The binder covered a surface of a bacterial polymerase nucleotidyl transferase domain-containing protein that ran from the hydrophobic start of a helix, across strands bearing acidic side chains, to a short helix and the loop beyond it. All structures and effects on binding described here came from computation rather than experiment.

Target sequence: MQRDEILSILREHQLELDTLGVSSLALFGSVARGDAGPESDIDILVDFARPVGLFEFVQLQMRLEALLGRRIDLVTLDAIRDTMRKHILSEAMYAT

Starting design, an 85-residue minibinder: DPFVRHILGLVGDLLARDLPAARRLPPAERRLMFRQAARIAATRFKHNGVKSRVRVFQRPDGTIVIRAKVTDASGRITYYAFELQ

This is the structural model for those sequences.
Amino acid sequence: MQRDEILSILREHQLELDTLGVSSLALFGSVARGDAGPESDIDILVDFARPVGLFEFVQLQMRLEALLGRRIDLVTLDAIRDTMRKHILSEAMYAT
Amino acid sequence: DPFVRHILGLVGDLLARDLPAARRLPPAERRLMFRQAARIAATRFKHNGVKSRVRVFQRPDGTIVIRAKVTDASGRITYYAFELQ
Repeated sequence: MQRDEILSILREHQLELDTLGVSSLALFGSVARGDAGPESDIDILVDFARPVGLFEFVQLQMRLEALLGRRIDLVTLDAIRDTMRKHILSEAMYAT
Repeated sequence: DPFVRHILGLVGDLLARDLPAARRLPPAERRLMFRQAARIAATRFKHNGVKSRVRVFQRPDGTIVIRAKVTDASGRITYYAFELQ
């Protein structure tokens, strides 16, 4: 499953993702760069519209894995070192 | 390393928001939740180049602990902990 197919699926489910608290989703990492192998994890940067707890975070991660059929590494920007943020944002491909 | 403590604090915040509901779960489901919290922390450490092993557990007094064993480039090991009431 390639980057553009992943983005299409995420956009198709945007209303459901909004219900799960998502403000925005973006691909980054090897999938966004186009150099992922077929079994690579999909790195997803999420921004939530409100603070979430562990259940909500895991629920979103599990739903994304079900939609995409692959393991998801779901992160928020505040969990990324300042020195790496520019790079991740420069490669980010937004579904929204 | 203050970044390590920051990551543990972020995971602690996720866990704390659900802790009242989590305490009402059967033990097996609560342990699964703890494993998910540990995986979230480990994933965040991995993406930031921090070699780690993370566990979440409950002490006999009920305190919940997120503990990270961090190994630096020289092989030196440091333990970090974040505690929840």

The binder met this surface mainly through two helices. Each trial made one substitution in the best binder so far, called the reference, and was compared with it.

Trial 1 made Ile40Leu in the second helix, where isoleucine rested against target Phe57. The variant ranked worse. Leucine kept that contact and also reached target Leu54, so lost contacts did not explain the result.

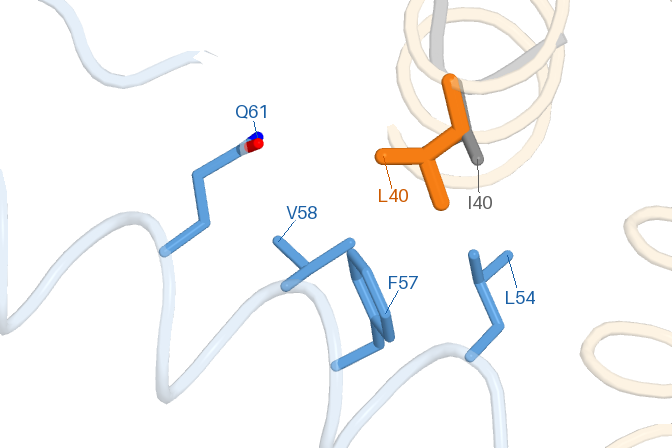
Ile40Leu is shown with target Leu54, Phe57, Val58 and Gln61, with the old side chain gray, the new one orange and target residues blue. Dashes in these pictures mark polar contacts in a single prediction; only those that persist from model to model count as bonds in the text.

In trial 2, Phe3Tyr added a hydroxyl to a first-helix ring that lay against target Ile80 and Arg81. This was predicted to be severely damaging. Tyrosine hydrogen-bonded to the backbone of target Ala79 but left Ile80, suggesting that accommodating the hydroxyl cost useful hydrophobic packing.

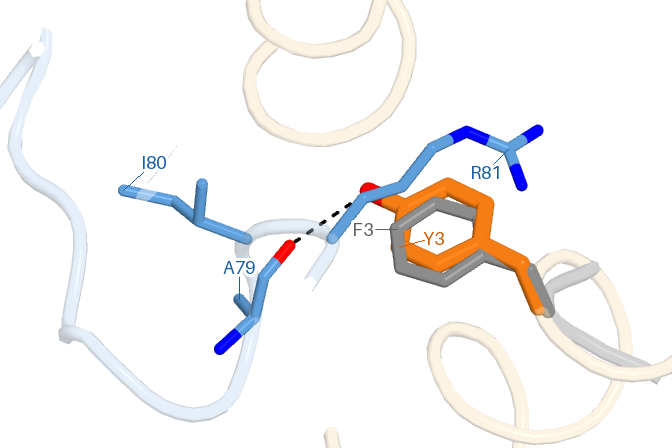
Phe3Tyr is shown with target Ala79, Ile80 and Arg81.

Trial 3, His6Ser, replaced a first-helix residue hydrogen-bonded to the backbone of target Asp78. The substitution was expected to hurt. Serine, probably too short to bridge the gap, made no lasting target contact, and binder Phe3 lost touch with target Ile80.

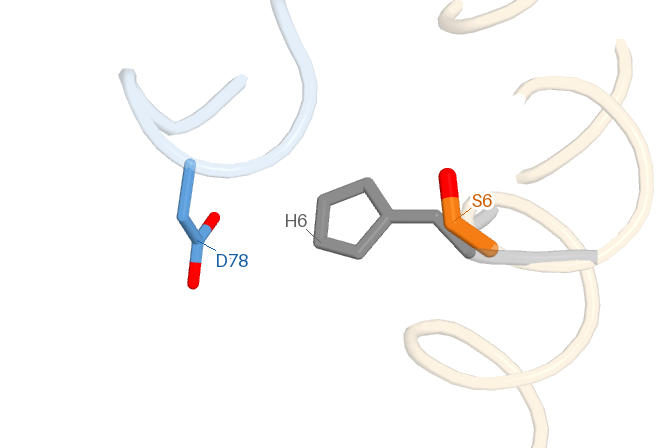
His6Ser is shown beside target Asp78.

Trial 4 introduced Leu14Arg in the first helix, where leucine touched target Val52, Gly53, Leu54 and Phe57. It was predicted to be tolerated without gain, and the reference stood. Arginine kept most of the packing, presumably through its long aliphatic stem, and hydrogen-bonded to the backbone of target Val52. Elsewhere, the salt bridge to target Asp73 passed from binder Lys46 to binder Arg44.

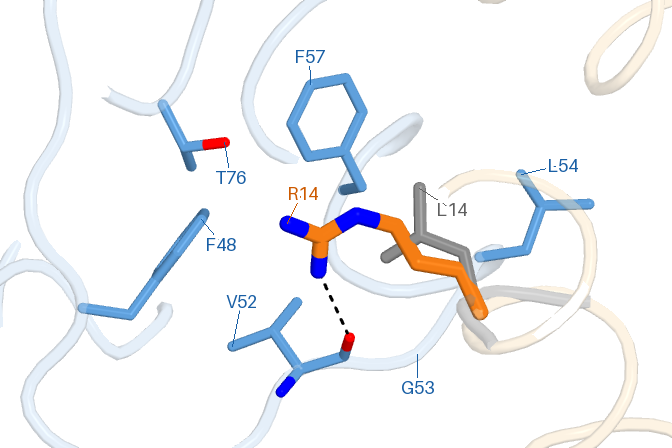
Leu14Arg is shown among target Val52, Gly53, Leu54 and Phe57.

In trial 5, Asp18Leu replaced a first-helix aspartate that hydrogen-bonded to the backbone of target Leu54 and Phe55. By the model, the variant was far less likely to bind. Leucine touched Leu54 but formed neither bond. Backbone amides at the start of a helix need acceptors, so the carboxylate had probably capped this target helix.

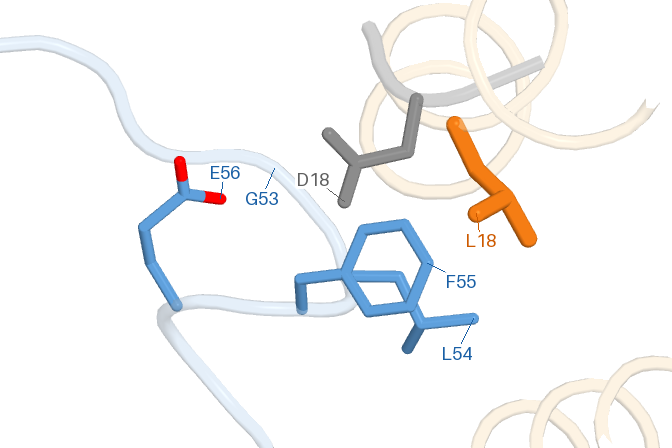
Asp18Leu is shown with target Gly53 through Glu56.

Trial 6 tested Asn48Tyr in the second helix, where asparagine hydrogen-bonded to the backbone of target Ala79 and Arg81. It ranked worse than the reference. Tyrosine leaned on Arg81 without those bonds, while binder Lys46 lost its salt bridge and binder His47 its packing. The bulky ring may have disturbed a site suited to a compact amide.

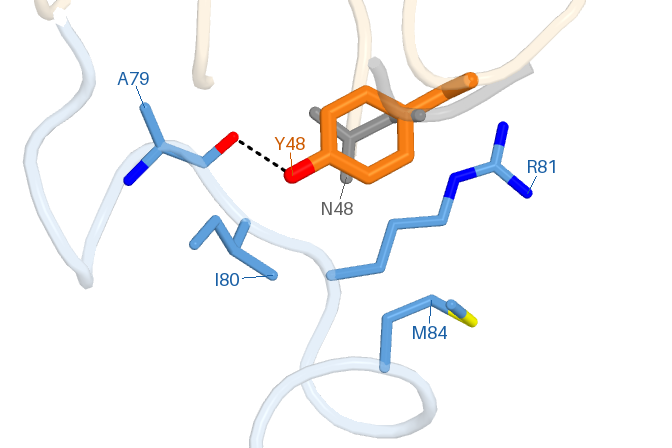
Asn48Tyr is shown with target Ala79, Ile80, Arg81 and Met84.

Trial 7, Leu14Val, shortened the side chain lying among target Val52, Gly53, Leu54 and Phe57. This was expected to hurt badly. Valine no longer reached Val52 or Phe57. Since the longer arginine had been tolerated, reach seemed important, although valine's lower helix propensity may also have contributed.

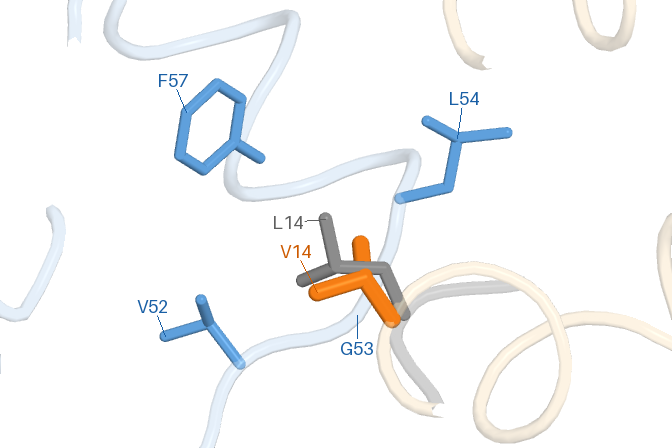
Leu14Val is shown with target Val52, Gly53, Leu54 and Phe57.

In trial 8, Arg17Lys changed a first-helix residue lying along the target loop of Pro51, Val52 and Gly53. The variant ranked about level with the reference and was not retained. Lysine preserved the loop contacts and added a salt bridge to target Glu56, which perhaps contributed little because water competes for surface charges.

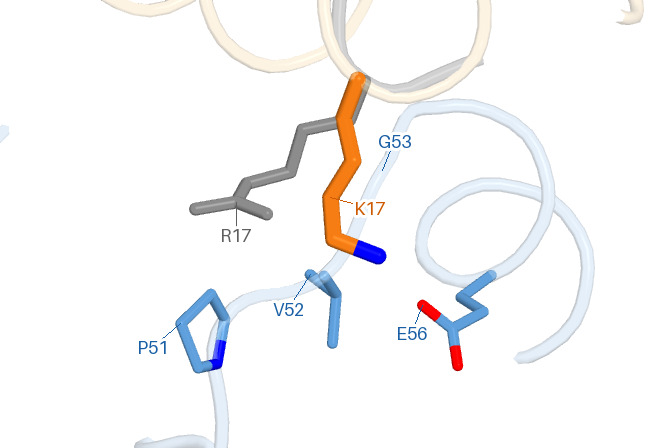
Arg17Lys is shown with target Pro51, Val52, Gly53 and Glu56.

Trial 9 made His6Asn, at the histidine bonded to the backbone of target Asp78. The change was predicted to be damaging. Asparagine only grazed Asp78, suggesting that, like serine, it had a hydrogen-bonding group but lacked the necessary reach or geometry.

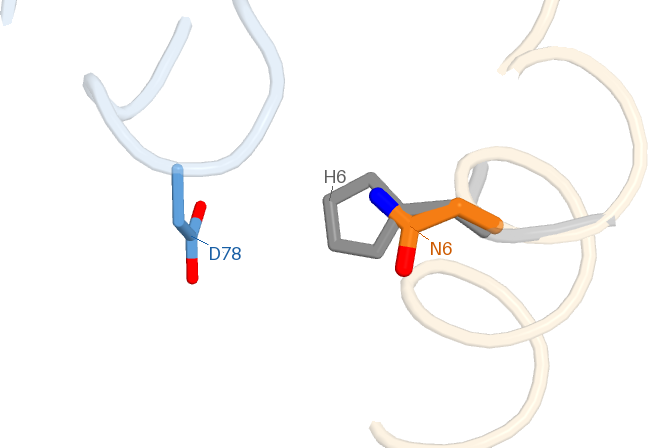
His6Asn is shown beside target Asp78.

Trial 10, Arg17Asn, replaced the arginine that ran alongside target Pro51 through Gly53. The model judged this binder less likely to bind. Asparagine hydrogen-bonded to the backbone of target Val52 but gave up the loop packing, which probably required the long stem shared by arginine and lysine.

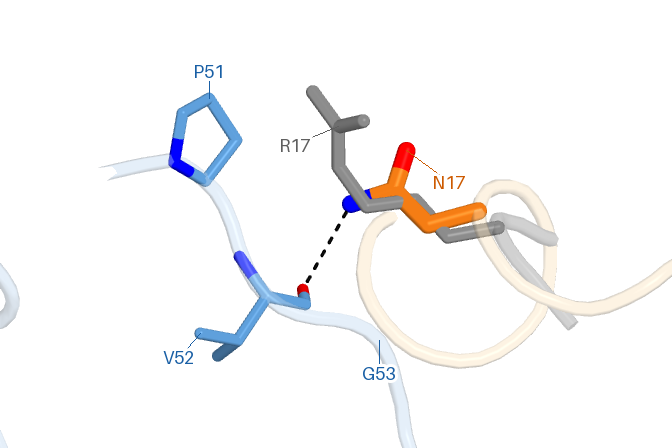
Arg17Asn is shown with target Pro51, Val52 and Gly53.

In trial 11, Asp18Val put a small branched residue in place of the aspartate bonded to target Leu54 and Phe55. It ranked worse. Valine touched both without hydrogen bonding, and binder Leu25 lost contact with Phe55. Hydrophobic contact apparently could not replace the helix cap.

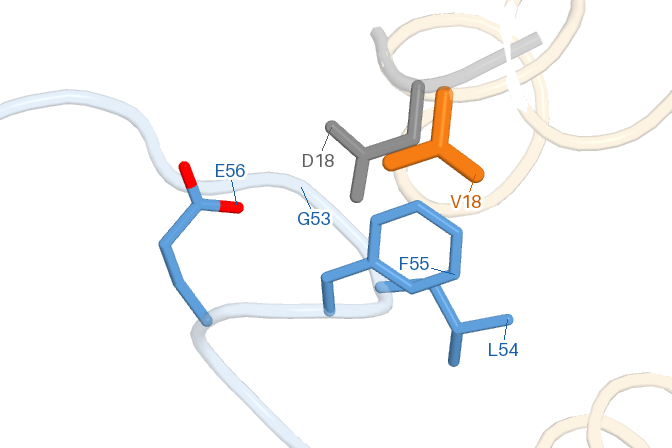
Asp18Val is shown with target Gly53 through Glu56.

Trial 12 tested Leu14Tyr, placing a ring where leucine met target Val52, Gly53, Leu54 and Phe57. The substitution was expected to hurt. Tyrosine retained all of those partners, so the contacts offered no clear explanation.

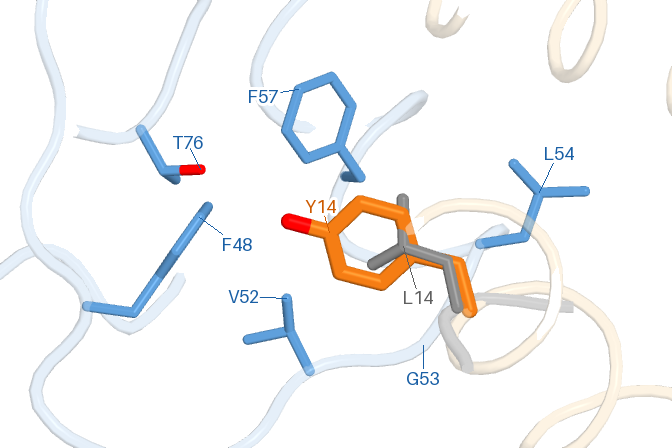
Leu14Tyr is shown among target Phe48, Val52, Leu54, Phe57 and Thr76.

Trial 13 made Leu32Phe at a second-helix position that had no persistent contact with the target. The variant ranked better and became the reference. Phenylalanine reached target Met62, while binder Ala22 gained contact with target Phe55 and binder Met33 with target Val58. Aromatic rings pair well with methionine, and this one probably extended the hydrophobic interface along the target helix.

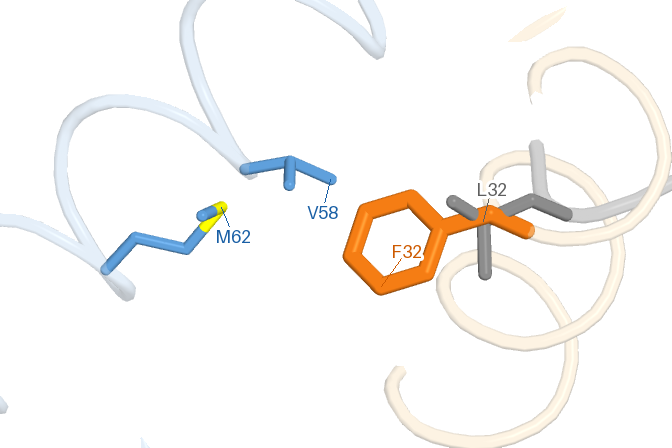
Leu32Phe is shown with target Val58 and Met62.

In trial 14, with Leu32Phe carried forward, Val50Ile enlarged a loop residue that only brushed target Arg81. The change was predicted to be neutral and was not kept. Isoleucine made equally marginal contact, consistent with a peripheral position. A hydrogen bond from the backbone of binder Asn48 to Arg81 disappeared, as in several lower-ranked variants, suggesting that this loss alone had not caused their decline.

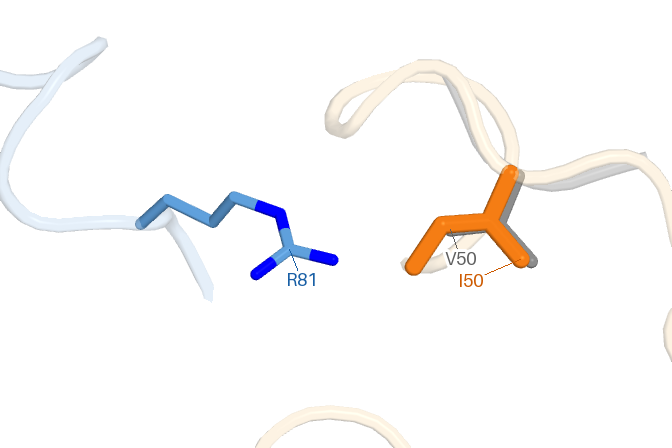
Val50Ile is shown beside target Arg81.

Trial 15, Asp18Ile, exchanged the aspartate that engaged the backbone of target Leu54 and Phe55. It ranked far worse. Isoleucine lay against both residues without hydrogen bonds, and binder Ala22 parted from Phe55. All three aliphatic replacements thus pointed to a need for the polar cap, though the contacts did not explain why valine had cost less.

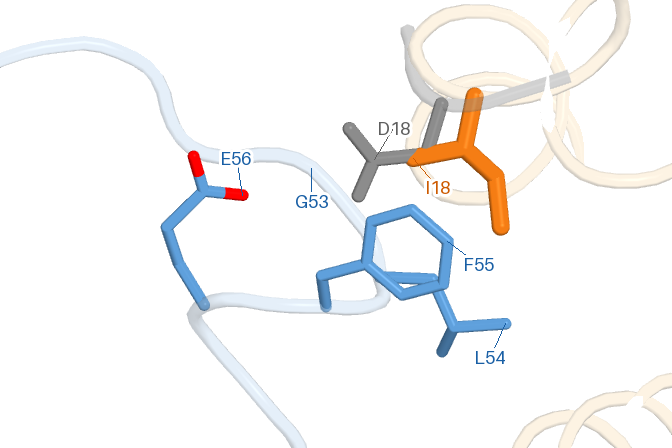
Asp18Ile is shown with target Gly53 through Glu56.

Trial 16 introduced Arg44Phe in the second helix, where arginine touched target Ala79. It was predicted to be advantageous, and the variant became the reference. The ring kept Ala79 and added target Phe57 and Val75, probably suiting this nonpolar patch better than a charged group. Binder Gln36 and Arg39 also gained contacts with target Gln61, and binder Arg17 hydrogen-bonded to the backbone of target Val52.

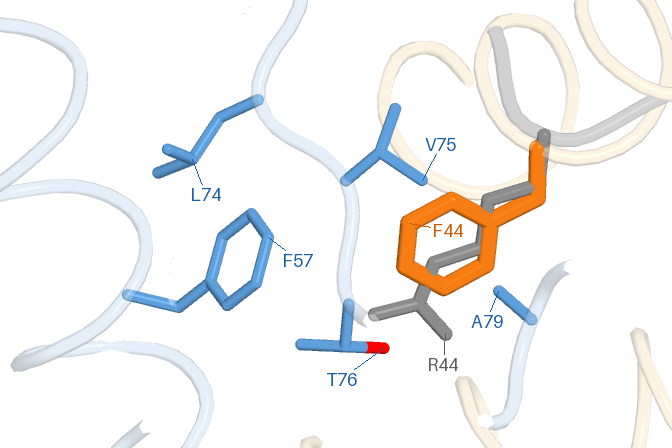
Arg44Phe is shown with target Phe57, Val75 and Ala79.

The best design overall combined Leu32Phe and Arg44Phe. It ranked far better than the start, and its interface was predicted with confidence.

Final design: DPFVRHILGLVGDLLARDLPAARRLPPAERRFMFRQAARIAATFFKHNGVKSRVRVFQRPDGTIVIRAKVTDASGRITYYAFELQ

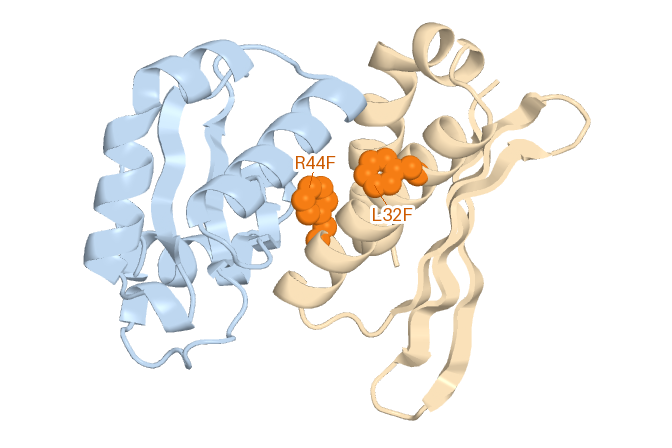
The final complex is shown with the target pale blue, the binder pale orange and the side chains from Leu32Phe and Arg44Phe as orange spheres.

Taken together, the predictions favored a well-fitted hydrophobic interface bordered by hydrogen bonds to the target backbone. Phenylalanine was preferred at binder position 32 against target Met62, at 44 against target Phe57, Val75 and Ala79, and at 3 against target Ile80 and Arg81. Near target Phe57, binder position 40 favored isoleucine over leucine, and position 14 accepted leucine or arginine. Position 17 was best served by a long arginine or lysine along the target loop. The favored polar anchors were binder Asp18 at the start of the target helix, and binder His6 and Asn48 along the target backbone from Asp78 to Arg81. Binder Lys46 and His47 engaged the target's aspartates but were not varied. The predictions argued against aliphatic residues at binder position 18, shorter polar residues at 6 or 17, valine at 14, and tyrosine at 3, 14 or 48.